# Designing a Nanobody against an OmpR/PhoB-Type Domain

The target is an OmpR/PhoB-type domain-containing protein from Actinomycetes, and the binder is a nanobody.

Target sequence: MRVRLLGALEVLDDDGAPVAVAGARVRALLAVLALQPGRLVPADRLVDALWEDGPPANAANALQTLVKRLRAALGRSGAVLWRDGGYVLGVERRRSTPTCSPH

Starting nanobody sequence: QVQLQESGGGLVQPGGSLRLSCAASGRISSIDGHSWFRQAPGKEREFVAVAIWSSIMTFYADSVQGRFTVSRDDAKNTVYLQMNSLKPEDTAVYYCAILQFTESGEFSVYWGQGTQVTVSS

Every structure and every effect on binding described here comes from computation, and none has been measured. Residues are numbered sequentially along each chain as shown.

## CDR1 and the CDR3 loop

The first step makes two substitutions in the starting nanobody, G33K in CDR1 and S104T in CDR3. Predicted binding is sharply reduced, so the starting design remains the baseline. There, G33 only grazes the target's L35 and S104 only grazes its A20. With both substitutions in place, the model no longer places the nanobody dependably, so no new contacts can be read. Lysine brings a long, charged side chain close to greasy L35, which may be part of the problem, but the two changes are not separated.

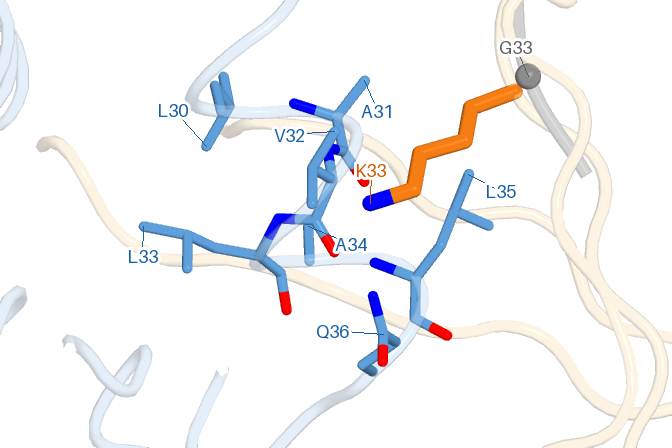
Close-up of G33K laid onto the earlier design's pose, with the old side chain in gray, the new one in orange and target residues, including L33, L35 and Q36, in blue. These views use one predicted model apiece and draw its polar contacts as dashes; the text follows the consensus of the predictions, so the two can differ.

## CDR2 beside A49

The second step pairs S55T with M57R, both in CDR2. Together they are predicted to boost binding by a large margin, and both are carried forward into a new baseline. Before, S55 lightly touches the target's A28, A49 and E52, while M57 rests on A49. Now T55 hydrogen-bonds to the backbone of A49 and packs against L50. R57 hydrogen-bonds to the backbone of D48, W51 and E52, and also packs on D48, A49 and E52. A positive charge beside the acidic D48 and E52 is a plausible source of help, though the share owed to each substitution is unknown.

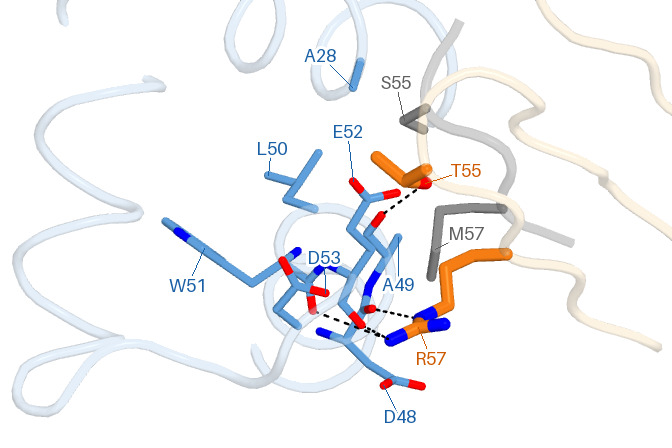
Close-up of S55T and M57R, with target residues including D48, A49, L50, W51 and E52.

## The L35 surface and the strand at V21

Next come S35M in CDR1 and G105I in CDR3. Predicted affinity falls steeply, and the baseline stands. In that baseline, S35 hydrogen-bonds to the backbone of the target's L35 and packs on its side chain, while G105 pairs backbone to backbone with V21 on a target strand. M35 keeps only the packing. I105 loses the backbone pairing but gains broad contact with V11, V19, A20, V21 and L30, and the whole pose shifts. Methionine cannot replace serine's side-chain hydrogen bond, which may contribute, but the pair hides which change matters more. Extra greasy contact at 105 is evidently no guarantee of a better prediction.

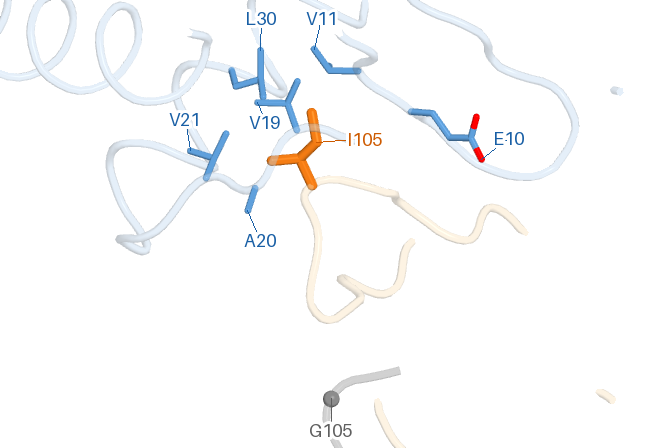
Close-up of G105I, with the old binder laid onto the new pose and target residues including V11, V19, A20 and V21.

The following step tests V50G in CDR2 together with V109I in CDR3. Predicted binding is reduced, plainly but less severely than in the previous step, and neither change is kept. V50 packs on the target's L35 in the baseline, whereas G50 makes no lasting contact. I109 preserves both the backbone pairing and the packing that V109 has with L9, and adds A34. Since glycine has no side chain with which to cover L35, the loss at 50 is the likelier culprit, but this remains an inference from a paired test.

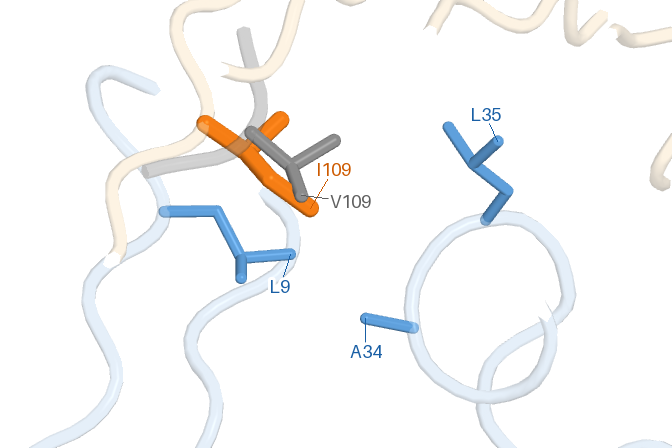
Close-up of V109I, with target residues L9, A34 and L35.

S35I now tests the CDR1 position on its own. The substitution is predicted to diminish binding greatly, and S35 stays in the baseline. The serine's hydrogen bond and packing at L35 give way to a model with no trustworthy placement of the binder. Isoleucine is bulkier and has no polar group to offer the L35 backbone, a reasonable explanation for the predicted loss.

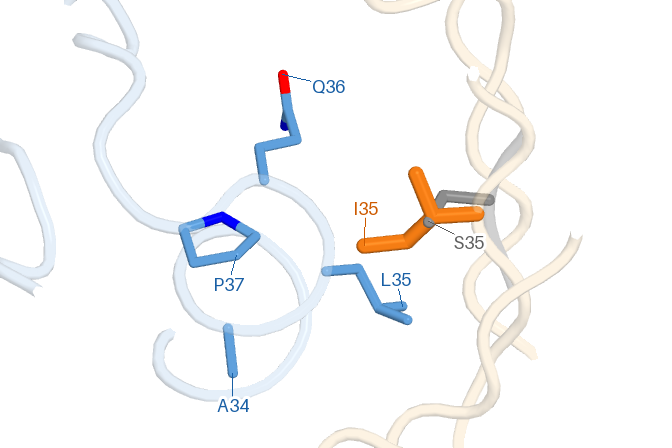
Close-up of S35I laid onto the earlier design's pose, with target residues A34, L35, Q36 and P37.

T55S in CDR2 and V109A in CDR3 are combined in the next step. Predicted affinity drops by a large amount, leaving the baseline as it was. T55 had bonded to the backbone of A49 and packed on L50, but S55 merely brushes E52. A109 retains both of valine's contacts with L9. Elsewhere, F59 of the nanobody no longer packs on the target's D48. Serine is smaller than threonine and offers less surface to L50, which may matter, but the alanine at 109 cannot be cleared.

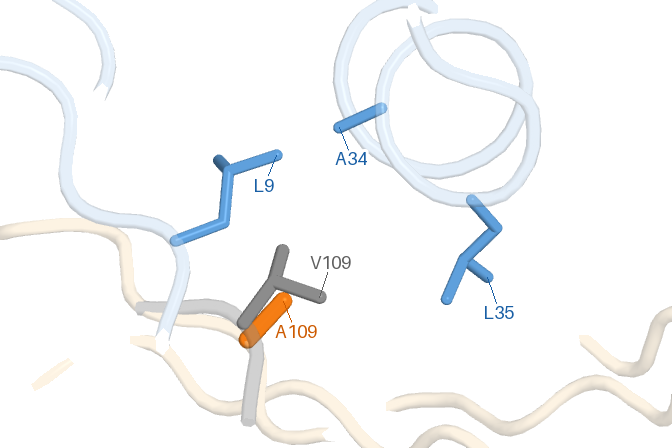
Close-up of V109A, with target residues L9, A34 and L35.

## CDR3 against the target's L30 and A31

F107I is the next substitution, made alone in CDR3. Predicted binding is much reduced, and F107 is retained. The listed contacts do not explain this: phenylalanine and isoleucine both pack on the target's V11 and L30. What does change is the loss of an aromatic ring, so its shape and breadth may be what counts here.

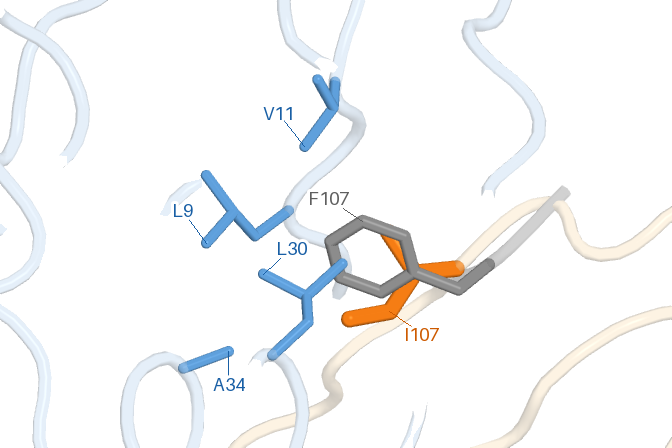
Close-up of F107I, with target residues L9, V11, L30 and A34.

The next step returns to CDR1 with S35D. It is predicted to weaken binding severely, and the baseline is unchanged. As with isoleucine at this position, S35's contacts with the target's L35 are replaced by a pose too uncertain to interpret. Aspartate places a negative charge next to a greasy side chain, a likely mismatch.

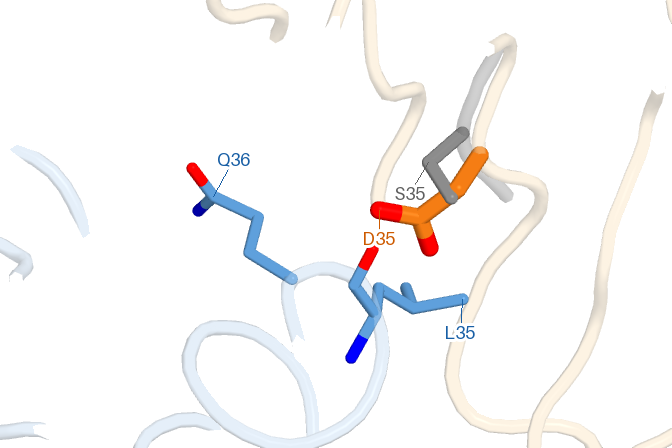
Close-up of S35D laid onto the earlier design's pose, with target residues L35 and Q36.

Two CDR3 substitutions follow, L99R and V109L. Predicted affinity falls far below the baseline, which is kept. L99 normally packs on A31 and L35 of the target, and V109 on L9, where it also forms its backbone pairing. Neither replacement has a dependable modelled position. Arginine puts charge where leucine met only nonpolar side chains, which could well be harmful, although V109L changes at the same time.

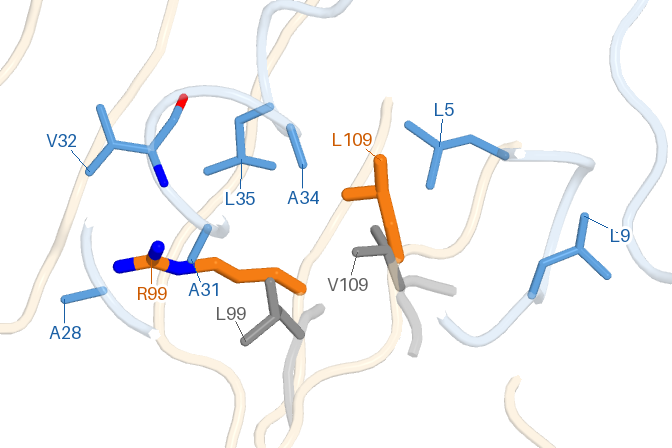
Close-up of L99R and V109L, with target residues including L9, A31 and L35.

F101V and G105S, also in CDR3, form the next step. The outcome is a large reduction in predicted binding, and neither enters the baseline. F101 packs on the target's R27 and L30, but V101 finds no stable partner. S105 gives up the backbone pairing with V21, packing instead on A20 and hydrogen-bonding to R27. F107 picks up R27 and A31, while T55 loses L50, F59 loses D48 and E106 loses A20. Valine is much smaller than phenylalanine and may simply not reach far enough, but the two substitutions cannot be told apart.

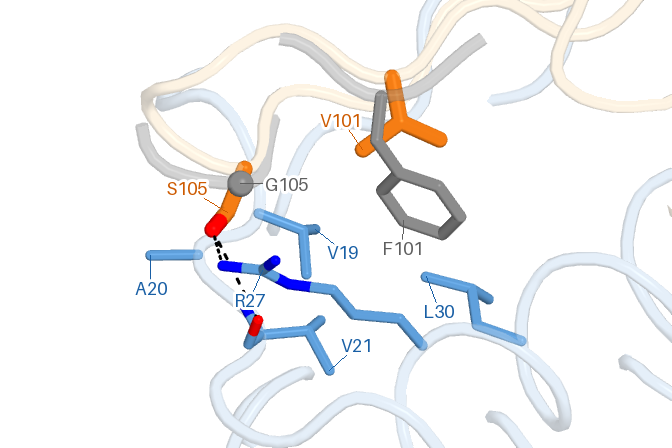
Close-up of F101V and G105S, with target residues V19, A20, V21, R27 and L30.

The next step changes two aromatic positions, F101Y and F107L. Predicted binding is again strongly reduced, and both phenylalanines remain. Y101 still packs on the target's R27 and gains a hydrogen bond to its backbone, yet it leaves L30. L107 holds V11 and L30 and adds A34. Greater contact at 107 therefore does not rescue the design. Leucine, like isoleucine before it, lacks the aromatic ring, which may again be the weakness.

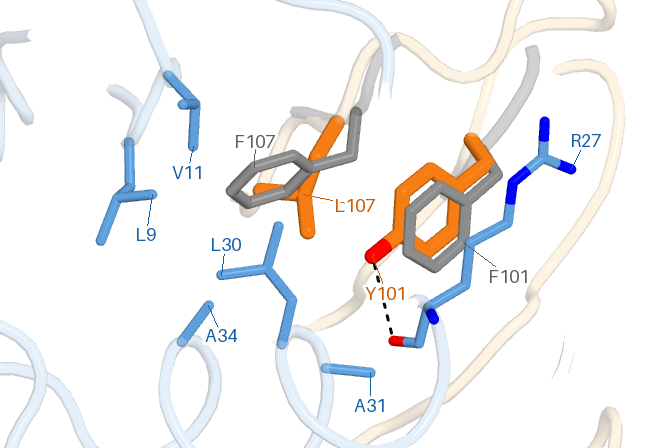
Close-up of F101Y and F107L, with target residues including V11, R27, L30 and A34.

F101Y appears again, this time beside V50Y in CDR2. Predicted affinity falls by a wide margin, and the baseline holds. Y101 makes the same trade as before, a hydrogen bond to the backbone of R27 for the packing on L30. Y50 leaves L35 and packs on V32 and Q36 instead. T55 also loses L50, and F59 loses D48. Tyrosine is far larger than valine, so crowding at 50 is possible, but F101Y has now appeared only in pairs and its own effect remains open.

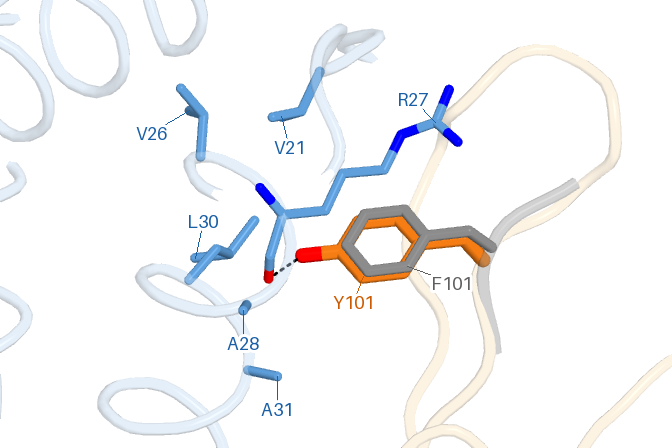
Close-up of F101Y, with target residues including R27, L30 and A31.

I52H in CDR2 and F107N in CDR3 make up the next step. They are predicted to diminish binding heavily, and neither is adopted. I52 packs on the target's A28, A31 and V32, and F107 on V11 and L30. After the change, the model offers no reliable placement for either new residue. Both substitutions put polar side chains against nonpolar neighbors, a probable shared fault.

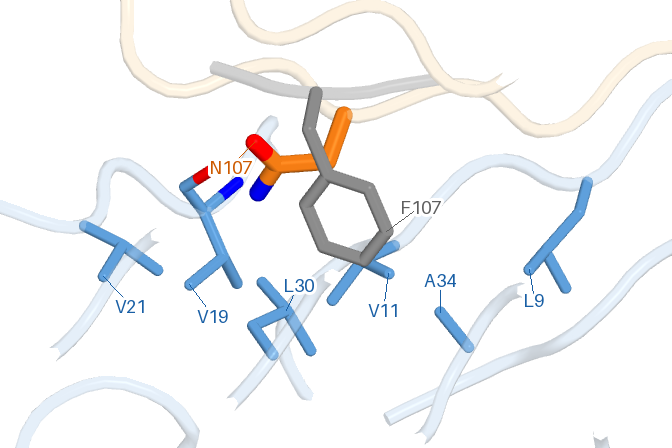
Close-up of F107N laid onto the earlier design's pose, with target residues including V11, L30 and A34.

## CDR3 beside P18

The next step is E106I in CDR3. Predicted binding is improved, and I106 joins the baseline. E106 packs on the target's P18 and A20, whereas I106 packs on P18 alone. The pose shifts: F47 reaches L35, T55 reaches A24 and I56 reaches A49, while S35 loses both its hydrogen bond and its packing at L35. Replacing a charged side chain with a greasy one suits nonpolar P18, the simplest reading of a gain that comes without more contacts at 106 itself.

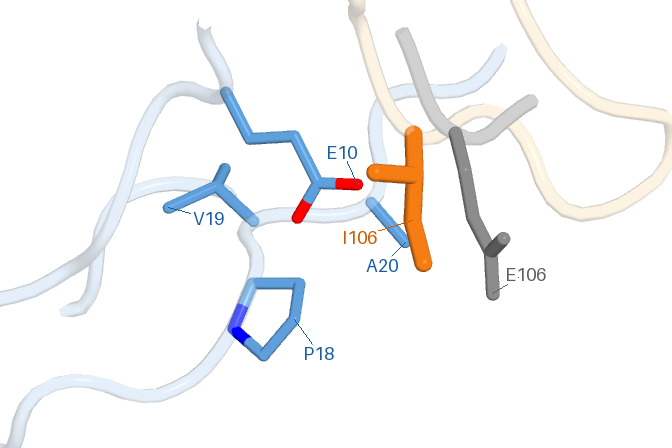
Close-up of E106I, with target residues E10, P18, V19 and A20.

From this new baseline, I106M is joined by Y110V, also in CDR3. Predicted affinity falls, by a plain rather than a large amount, and I106 and Y110 stay. M106 touches more of the target than I106 does, covering P18, V19 and A20. Y110, which packs on L6 and A8, becomes a valine that only skims G7 and A8. S35 regains its contacts with L35, yet the prediction is still worse. The smaller, non-aromatic side chain at 110 may be responsible, but the pair leaves this unsettled.

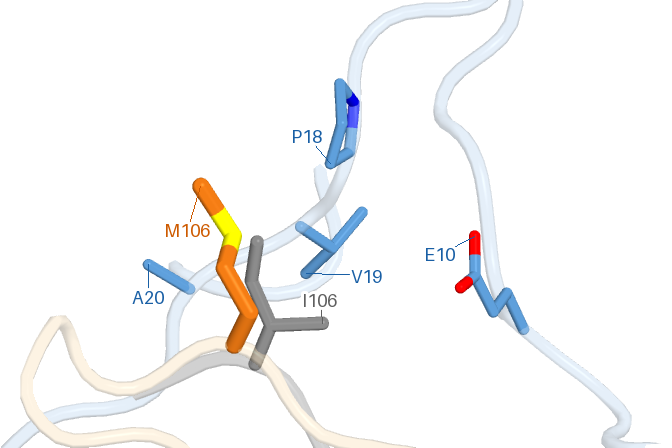
Close-up of I106M, with target residues E10, P18, V19 and A20.

Y110F takes up the same position alone. Predicted binding is essentially unchanged, so Y110 is left in place. F110 keeps A8 but gives up L6. Nearby, W111 gains the target's L5 and Q113 loses R4. The two side chains differ only by a hydroxyl group, which therefore seems to matter little.

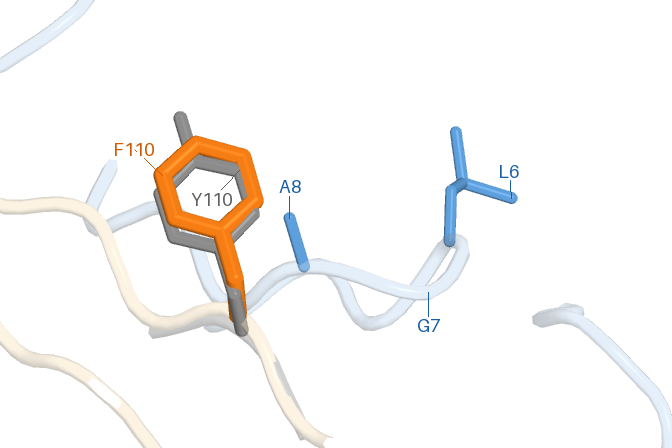
Close-up of Y110F, with target residues L6, G7 and A8.

## The edge of CDR2

The next step is S54L in CDR2. It makes no real difference to predicted affinity, and S54 is retained. Serine and leucine alike have only a fleeting contact with the target's E52. A side chain that hardly meets the target has little chance to help or harm, whatever its polarity.

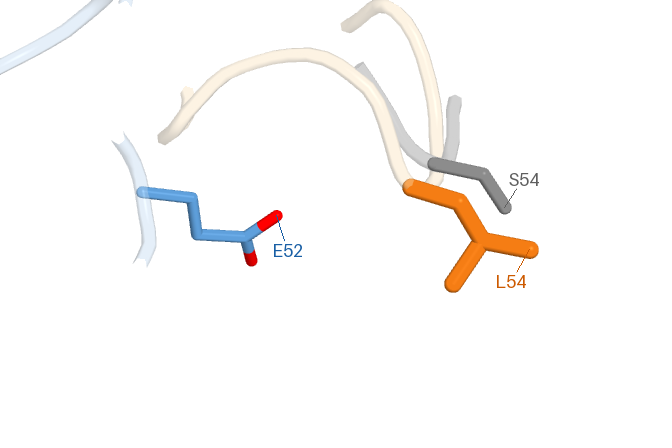
Close-up of S54L, with target residue E52.

I56R in CDR2 is then combined with S108Q in CDR3. Predicted binding is improved, and both substitutions are carried forward. I56 had packed on the target's A49 and L50, and S108 had grazed L9 and E10, yet neither replacement makes a lasting contact. The pose shifts, so that V50 and I52 now pack on V32 and T55 hydrogen-bonds to the backbone of A49. In exchange, T55 loses A24, and the backbone pairings of R57 with A49 and V109 with L9 disappear. The new side chains' own contacts do not explain the gain, and the pair does not show which one matters.

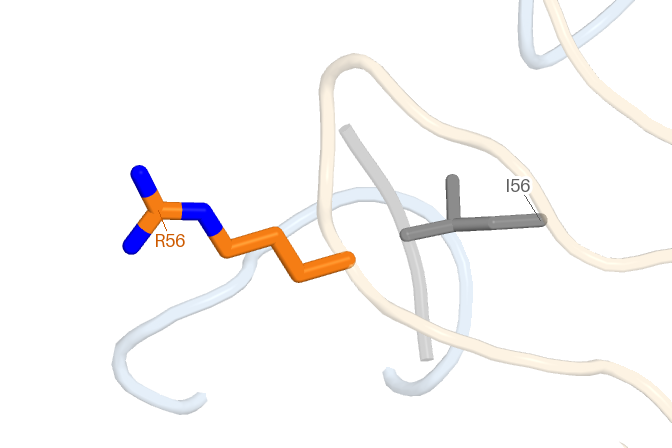
Close-up of I56R, with the old binder laid onto the new pose and no target residue near enough to be drawn.

## The final design

The last baseline is the overall best, with predicted binding far above that of the starting nanobody. It carries S55T, I56R, M57R, E106I and S108Q.

Final nanobody sequence: QVQLQESGGGLVQPGGSLRLSCAASGRISSIDGHSWFRQAPGKEREFVAVAIWSTRRTFYADSVQGRFTVSRDDAKNTVYLQMNSLKPEDTAVYYCAILQFTESGIFQVYWGQGTQVTVSS

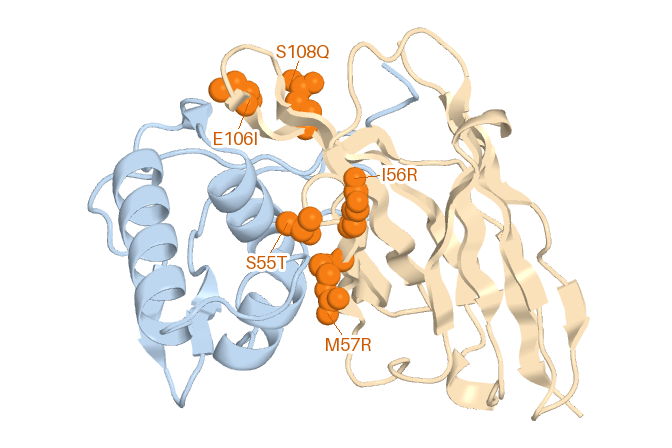
The whole final complex, with the target in pale blue, the binder in pale orange and the side chains that differ from the start as orange spheres.

## What this target wants from a binder

The predictions favor a greasy center with polar contacts around it. In the final model, V50, I52 and L99 of the nanobody cover the target's V32, L35 and A28, while F101 and F107 meet L30 and its neighbors. Position 107 gives the firmest lesson here: isoleucine fails alone, leucine and asparagine fail in pairs, and all three lack phenylalanine's ring. At 101, phenylalanine is the safer choice, though valine and tyrosine were tried only alongside other changes. The same caution applies to keeping nonpolar side chains at 50, 52 and 99.

At 57, arginine suits the acidic stretch around D48 and E52, and threonine at 55 can bond to the A49 backbone, but their predicted benefit was seen only together. At 106, isoleucine is favored over glutamate beside P18, a result from a single substitution. Glycine at 105 keeps a backbone pairing with V21, and both replacements coincided with large predicted losses, though always in pairs.

Serine is favored at 35, where isoleucine and aspartate each fail alone. Its hydrogen bond to L35 cannot be the whole reason, because E106I improved the prediction while losing it. At 110, the tyrosine hydroxyl appears dispensable.

What to avoid, then, is charge or polarity against the greasy center, and trimming of its aromatic side chains. Counting contacts is also a poor guide: several substitutions gained contacts and still lost predicted affinity, while I56R and S108Q improved it without lasting contacts of their own.